# Editing a minibinder against a DUF2541 family protein

The target is a DUF2541 family protein from Rhodobacterales: MTRLTFSALILALLLPASQAAAAEDRRCRFELAIYTQSQPRKIRRSVVIDAERHKARVRVTRSGSWGADRQTLSNGIDVITFDTATTRETLRIRPTGHAQWDIQYKRPPAAKDHVKGYAGRCGDWRRKK

The starting design is a 63-residue minibinder: MSEKFTDKEIEEIQKIMGKIAKKVKEKSKGNEDVMFELFDFFIKVFKEIEKINGKPIKYSEED

The two are predicted to dock like this:
Amino acid sequence: MTRLTFSALILALLLPASQAAAAEDRRCRFELAIYTQSQPRKIRRSVVIDAERHKARVRVTRSGSWGADRQTLSNGIDVITFDTATTRETLRIRPTGHAQWDIQYKRPPAAKDHVKGYAGRCGDWRRKK
Amino acid sequence: MSEKFTDKEIEEIQKIMGKIAKKVKEKSKGNEDVMFELFDFFIKVFKEIEKINGKPIKYSEED
């Protein structure tokens, strides 16, 4: 009986344990876009942040996903920072759930009027068990 | 039965929000807590308009 794949069984046992580590997630909705020149506008930007210790992953619905650094400041603000090809982006999430998203462009954007940030709210961190 | 906001009225409100944000940023010297509370208030205003109109405000996609 050599057809039994012990590797498949071992992989199945390892995967659940790895995913069950003390990971948290937080769901955010950003509903205001802030521009350099034009007035603020209503938007809909749904975000899920997965985090563990100093690392996070920022997932923007229908847009993309980025690995990020996480730091919790002494005043309780979570600061989550990541890079794209053209920007450095920073999320600041207050203990109240109030959230700010700032966009720093690495090169000047071609359009003089461009988005520089978002405002919204996040729910609580949910710990996976 | 309440009157609904027109698209023109909503645009006018957004322009006023822009003027308020510019002035508040100037007087608060860009204080992050002050500006965030203002932006959170703007979001609440949009939600009340949507409630009155019974439909979402037309939004821009942002990236």

The binder's second helix lies against target strands carrying Leu32, Ile34 and Ala119, with salt bridges around this hydrophobic patch. Its first helix and tail reach the target loop around Gln39 to Arg44.

No binder here was made or tested; all structures and binding effects are predicted. Each variant edits the binder and is compared with the parent sequence, the best design up to that point.

## 1. Phe46Gln + Lys47Val

In helix 2, Phe46 rests against target Leu32 and Lys42, while Lys47 pairs with target Glu31. Are these edits likely to make the binder stickier?

Prediction: No, likely less sticky. The variant cannot be placed reliably on the target. Losing the ring, the salt bridge or both could explain this.

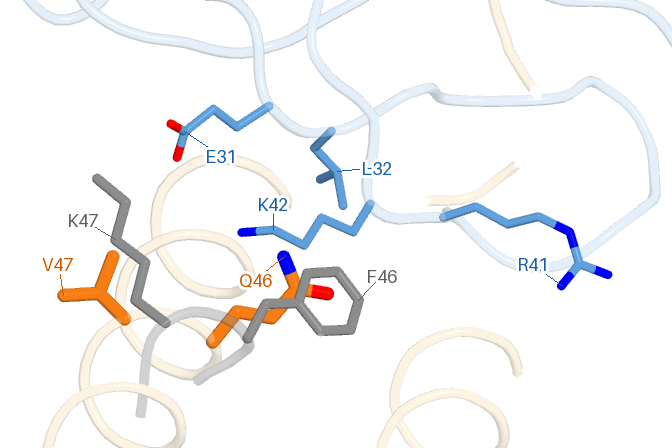
Phe46Gln + Lys47Val by target Glu31, Leu32, Arg41 and Lys42, with old side chains gray, new ones orange and target residues blue. The close-ups each come from a single predicted structure, whose polar contacts are dashed; the description keeps to bonds found in a majority of the models.

## 2. Glu37Phe + Phe39Leu

Also in helix 2, Glu37 has no lasting contact, whereas Phe39 covers target Leu32, Ile34 and Ala119. Is binding lower or higher after these edits?

Prediction: Lower. No dependable pose emerges. Leucine may underfill the patch, though its effect cannot be separated from Glu37Phe.

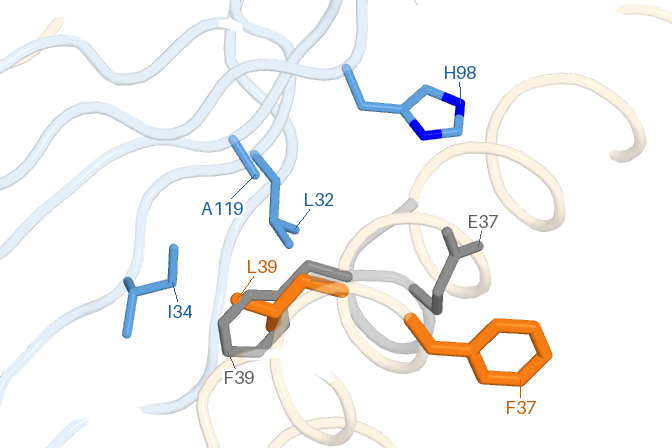
Glu37Phe + Phe39Leu with target Leu32, Ile34, His98 and Ala119.

## 3. Ile43Leu + Ser60Ala

Ile43 in helix 2 meets target Glu31, Leu32 and Ala119; Ser60 in the tail grazes target Tyr35 and Arg41 to Ile43. Is this variant the better binder?

Prediction: Yes, far better, and both edits are carried forward. Leu43 additionally reaches target Gly120, while Ala60 lies against target Arg41 and forms a backbone hydrogen bond with target Lys42. Binder Phe36, Asp40 and Phe46 gain contacts too. Helix and tail may both sit more snugly, but neither edit is isolated.

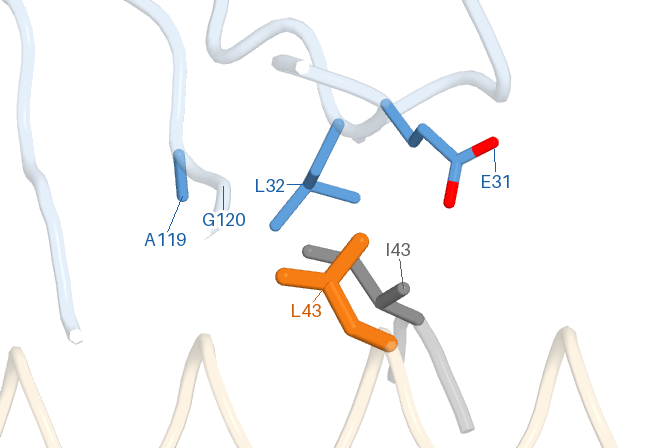
Ile43Leu with target Glu31, Leu32, Ala119 and Gly120.

## 4. Phe46Leu

Phe46 now contacts target Leu32, Arg41 and Lys42. Is this edit affinity-enhancing, affinity-reducing or neutral?

Prediction: Strongly affinity-reducing. Leu46 only brushes target Leu32. Hydrophobicity alone seems insufficient: the broad ring probably bridges that leucine and the long aliphatic stems of the basic residues.

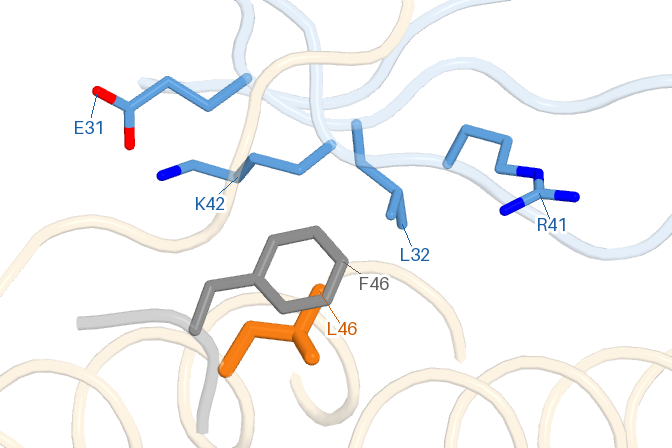
Phe46Leu with target Glu31, Leu32, Arg41 and Lys42.

## 5. Gly18Ile + Glu32Gln

Gly18 in helix 1 skims target Gln39 and Pro40, and Glu32 in helix 2 forms a salt bridge with target Arg92. Is the variant likely to be stickier?

Prediction: No, likely much less sticky. Its placement is uncertain. Isoleucine may crowd the target loop, and glutamine gives up the charge pairing.

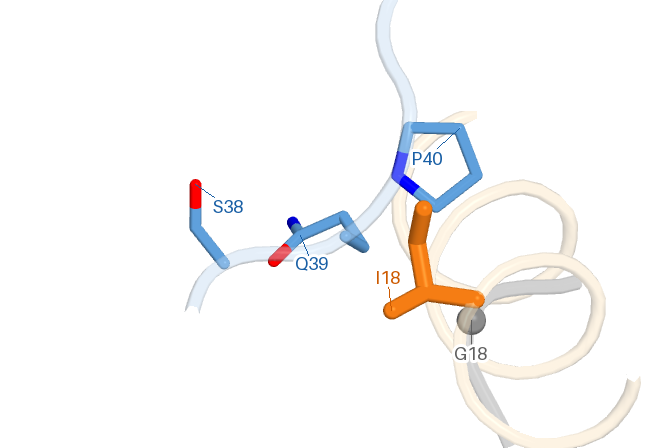
Gly18Ile, overlaid on the earlier pose, with target Ser38, Gln39 and Pro40.

## 6. Glu32Pro + Ala60Lys

Glu32 pairs with target Arg92, while Ala60 touches target Arg41 and bonds to the target's Lys42 backbone. Does binding go down or up?

Prediction: Far down. Pro32 merely grazes target Gln100, and binder Lys15 leaves target Gln39. Lys60 keeps alanine's contacts but brings positive charge to a basic loop. That charge or the missing salt bridge could be responsible.

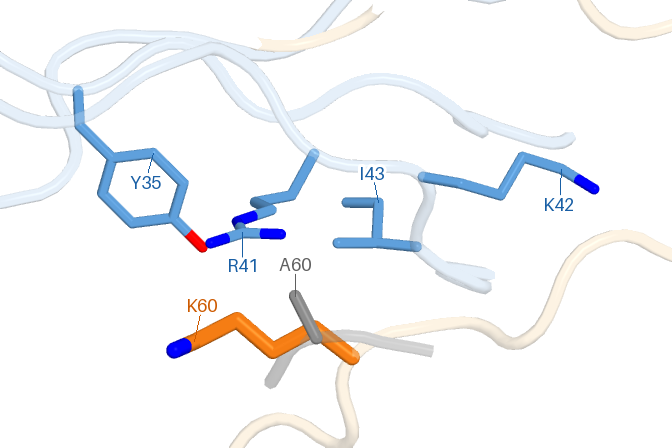
Ala60Lys with target Tyr35, Arg41, Lys42 and Ile43.

## 7. Phe39Tyr

In the parent sequence, Phe39 lies against target Leu32, Ile34 and Gln100. Does tyrosine make a better binder?

Prediction: Yes, better, and the edit is kept. Tyr39 holds those contacts and adds target Ala119, while binder Asp63 reaches target Arg45. The slightly longer aromatic side chain may fill the site more fully; no hydrogen bond from its hydroxyl is evident.

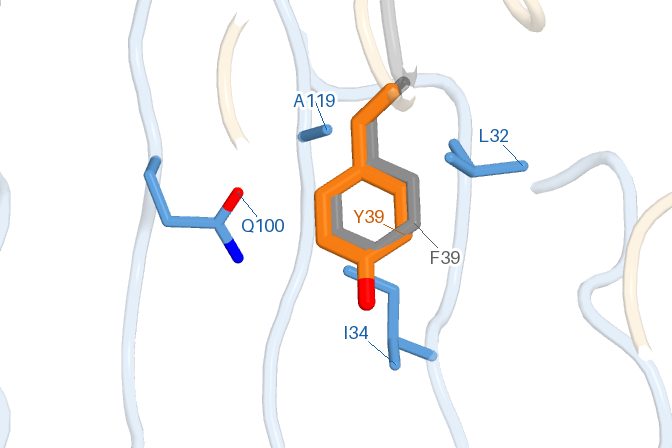
Phe39Tyr with target Leu32, Ile34, Gln100 and Ala119.

## 8. Tyr39Asn + Glu50Gln

Tyr39 spans target Leu32, Ile34, Gln100 and Ala119, and Glu50 in helix 2 pairs with target Lys42. Does this variant enhance affinity, reduce it or leave it alone?

Prediction: It reduces affinity. Asn39 hydrogen-bonds to target Gln100 but loses target Ile34, and Gln50 turns the salt bridge into a hydrogen bond. These polar contacts apparently cannot replace the ring and charge together.

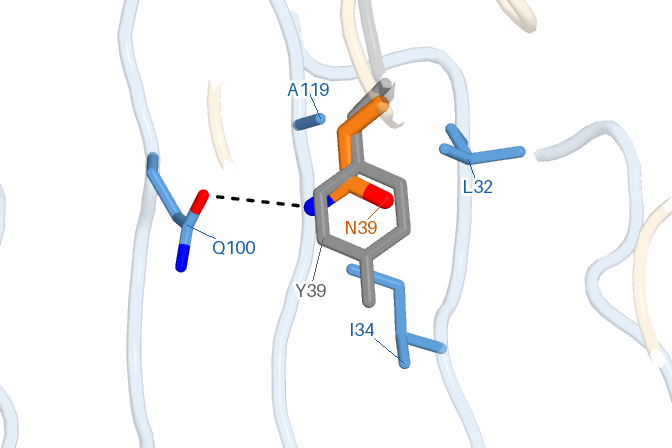
Tyr39Asn with target Leu32, Ile34, Gln100 and Ala119.

## 9. Gln14Ile + Glu32Pro

Gln14 in helix 1 lightly touches target Gln39 to Lys42, while Glu32 pairs with target Arg92. Is a stickier binder likely?

Prediction: No, likely far less sticky. Ile14 settles against target Gln39, but the salt bridge goes, and binder Lys15 and Phe46 lose contacts with the target loop. Every variant replacing Glu32 fares much worse, suggesting its charge matters, although each includes another edit.

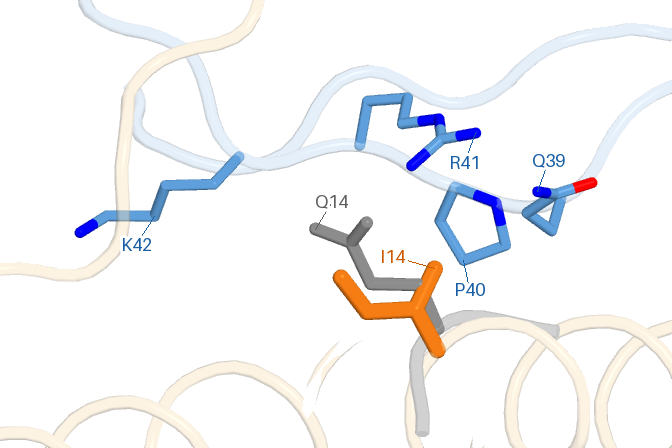
Gln14Ile with target Gln39, Pro40, Arg41 and Lys42.

## 10. Glu50Lys + Asp63Pro

Glu50 pairs with target Lys42, and the terminal Asp63 rests against target Arg45. Is binding lower or higher afterward?

Prediction: Much lower. Lys50 finds no stable partner, and Pro63 moves to target Val115. Binder Glu62 gains a salt bridge with target Arg45, but removing acids beside such a basic surface probably costs more.

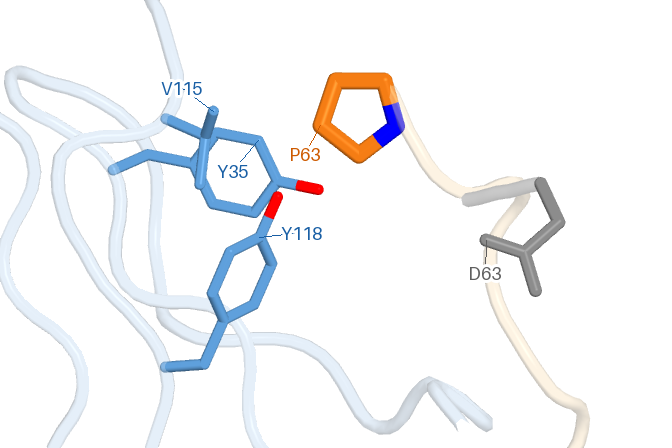
Asp63Pro, with the earlier binder overlaid on the new pose, and target Tyr35, Val115 and Tyr118.

## 11. Phe36Arg

Phe36 in helix 2 lies against target Arg92, Arg94 and Gln100. Is the arginine variant the better binder?

Prediction: No, far worse. Arg36 retains only target Arg94, placing like charges together. Repulsion and lost packing are the likely causes.

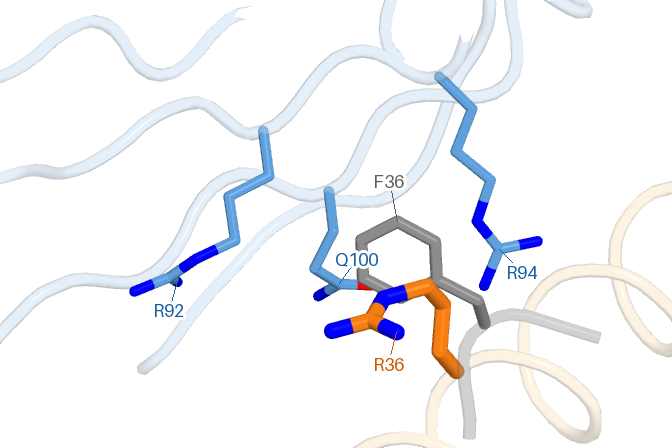
Phe36Arg with target Arg92, Arg94 and Gln100.

## 12. Phe36Lys + Glu62Asp

Phe36 has those same neighbors, and Glu62 in the tail has no consistent partner. Is this pair affinity-enhancing, affinity-reducing or neutral?

Prediction: Affinity-reducing. Lys36 touches target Arg94 and His98, again bringing positive charges close. Asp62 forms a salt bridge with target Arg44, which may soften the loss.

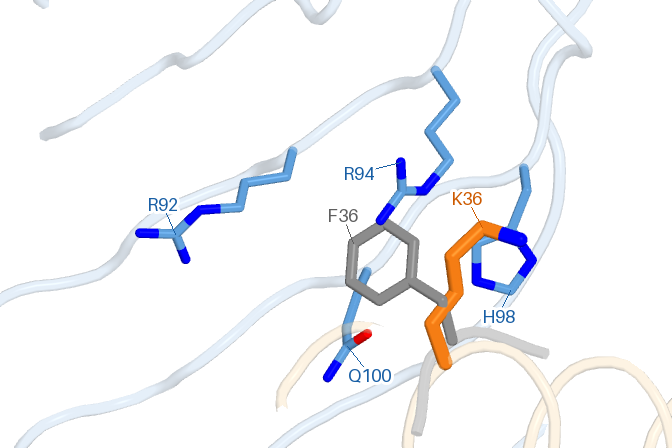
Phe36Lys with target Arg92, Arg94, His98 and Gln100.

## 13. Glu50Pro

Glu50 supplies the salt bridge to target Lys42. Is proline likely to make the binder stickier?

Prediction: No, likely much less sticky. Pro50 makes no lasting contact. Besides removing the charge, it may distort helix 2, since proline lacks the amide hydrogen needed for helical hydrogen bonding.

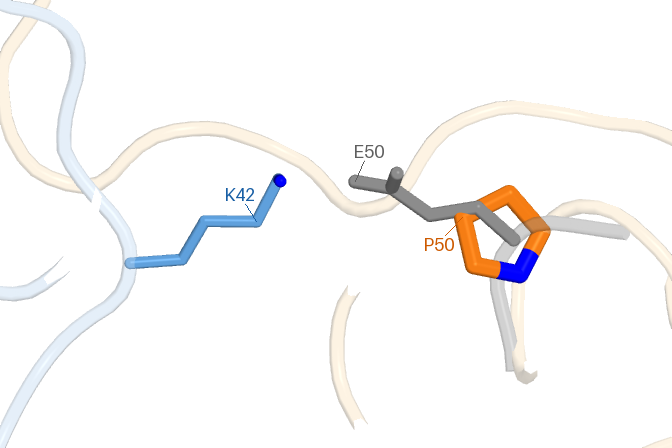
Glu50Pro with target Lys42.

## 14. Glu11Trp + Tyr59Pro

Glu11 in helix 1 hydrogen-bonds to target Gln39 and pairs with target Arg41; Tyr59 in the tail lies along target Lys42, Ile43 and Arg44. Does binding fall or rise?

Prediction: It rises, and both edits join the parent sequence. Trp11 lies against target Gln39 and Arg41, Pro59 keeps target Ile43 and Arg44, and binder Gln14 gains a hydrogen bond to the target's Lys42 backbone. Proline may stiffen the tail in a suitable shape, though the credit cannot be divided.

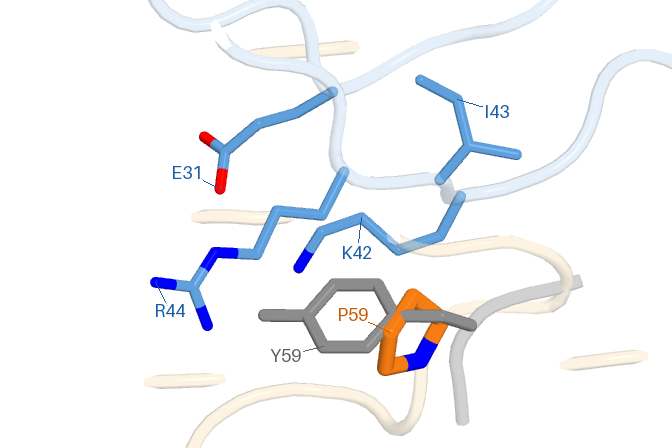
Tyr59Pro with target Glu31, Lys42, Ile43 and Arg44.

## 15. Glu50Asp + Asp63Asn

Glu50 pairs with target Lys42, close to the like-charged target Glu31. Asp63 now hydrogen-bonds to target Arg44 and Ser46 and touches target Arg45 and Thr61. Is this variant the better binder?

Prediction: No, far worse. Asp50 keeps its salt bridge, but Asn63 comes away from the target, and binder Lys47, Ile57 and Pro59 lose contacts. The tail may need its terminal acidic side chain, or the shorter Asp50 may shift the helix.

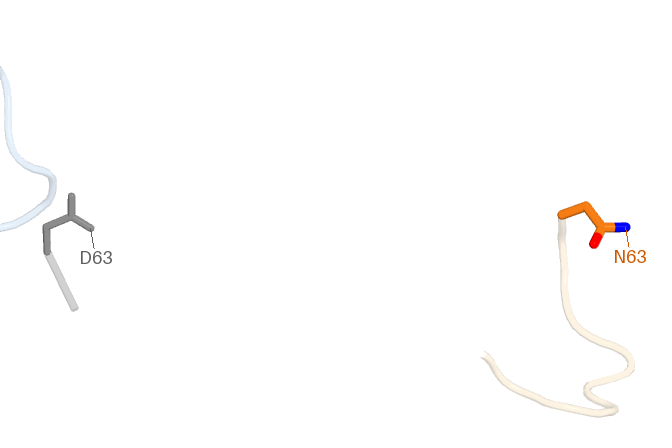
Asp63Asn, with the earlier binder overlaid on the new pose and no target residue near enough to draw.

## 16. Phe36Arg + Ile57Val

Phe36 now contacts target Arg94, His98, Ala99 and Gln100, while Ile57 in the tail leans on target Lys42. Is affinity enhanced, reduced or unchanged?

Prediction: Reduced. Val57 keeps its contact and adds a hydrogen bond from its backbone. Arg36 again sits beside target Arg94, and binder Asp33 loses its salt bridge to that residue, so the positive charge is the likelier cause.

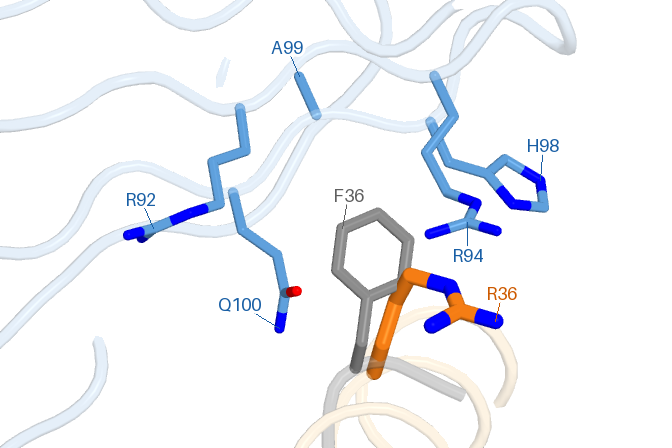
Phe36Arg with target Arg92, Arg94, His98, Ala99 and Gln100.

## 17. Phe36Leu + Ala60Ser

Phe36 meets target Arg94 and His98 to Gln100; Ala60 meets target Arg41 and Lys42. Are these edits likely to make the binder stickier?

Prediction: No, likely about unchanged, so the parent sequence stays. Leu36 touches only target Arg94, and Ser60 preserves alanine's contacts. Unless the edits offset each other, avoiding positive charge at position 36 seems more important than keeping the ring.

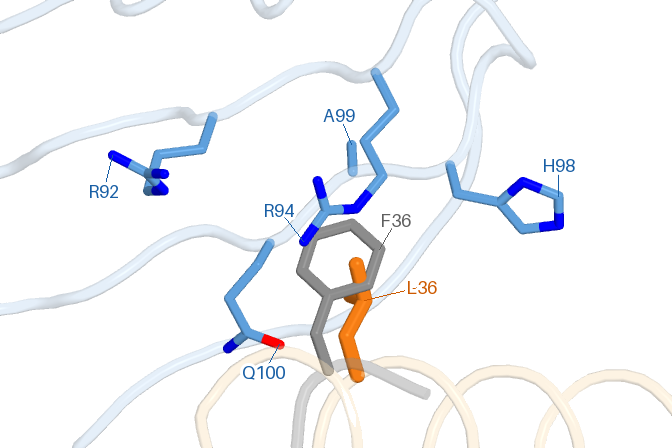
Phe36Leu with target Arg92, Arg94, His98, Ala99 and Gln100.

## 18. Ile57Asn

Ile57 rests against target Lys42. Is binding lower or higher with asparagine?

Prediction: Much lower. The model finds no trustworthy pose. A nonpolar side chain here may cover the lysine's stem and help position the tail.

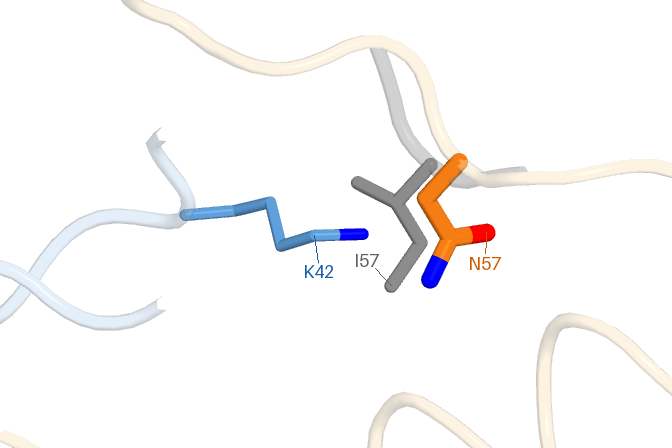
Ile57Asn with target Lys42.

## 19. Trp11Asp

Trp11 lies against target Gln39 and Arg41. Is the aspartate variant the better binder?

Prediction: No, comparable, and the edit is not kept. Asp11 only brushes target Gln39. The ring appears dispensable, hinting that Tyr59Pro contributed more in variant 14.

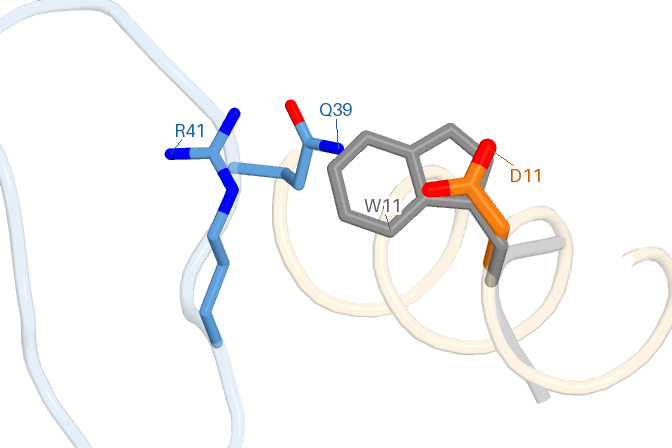
Trp11Asp with target Gln39 and Arg41.

## What this target wants from a binder

The best design is variant 14, predicted to bind far better than the start through a confidently modelled interface. It carries Glu11Trp + Phe39Tyr + Ile43Leu + Tyr59Pro + Ser60Ala.

Its sequence is: MSEKFTDKEIWEIQKIMGKIAKKVKEKSKGNEDVMFELYDFFLKVFKEIEKINGKPIKPAEED

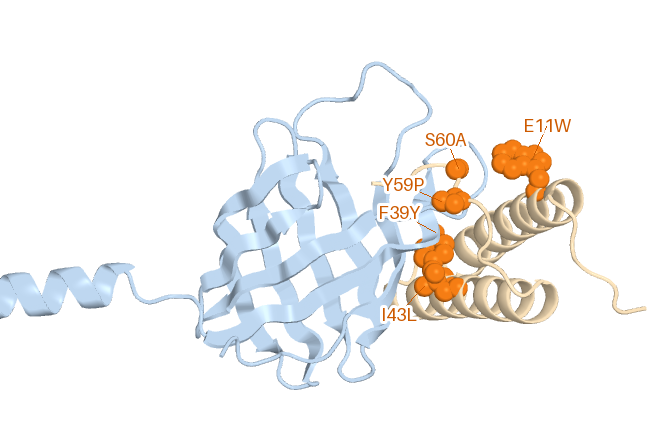
The final complex, with the target pale blue, the binder pale orange and changed side chains as orange spheres.

The predictions favor a hydrophobic face on helix 2 over target Leu32: tyrosine at binder position 39, leucine at 43 and phenylalanine at 46. Position 36 suits phenylalanine or, apparently, leucine beside target Arg94.

Around this core they favor glutamate at binder position 50 for target Lys42, with paired edits also supporting Glu32, Lys47 and Asp63. The tail does best with a nonpolar residue at 57, proline at 59 and a small residue at 60, where the backbone bonds to the target loop. Position 11 looks tolerant.

They disfavor positive charge at binder position 36, a smaller side chain at 46, proline at 50 and asparagine at 57. On evidence from paired edits only, they also argue against shrinking 39, adding bulk at 18 and placing lysine at 50 or 60.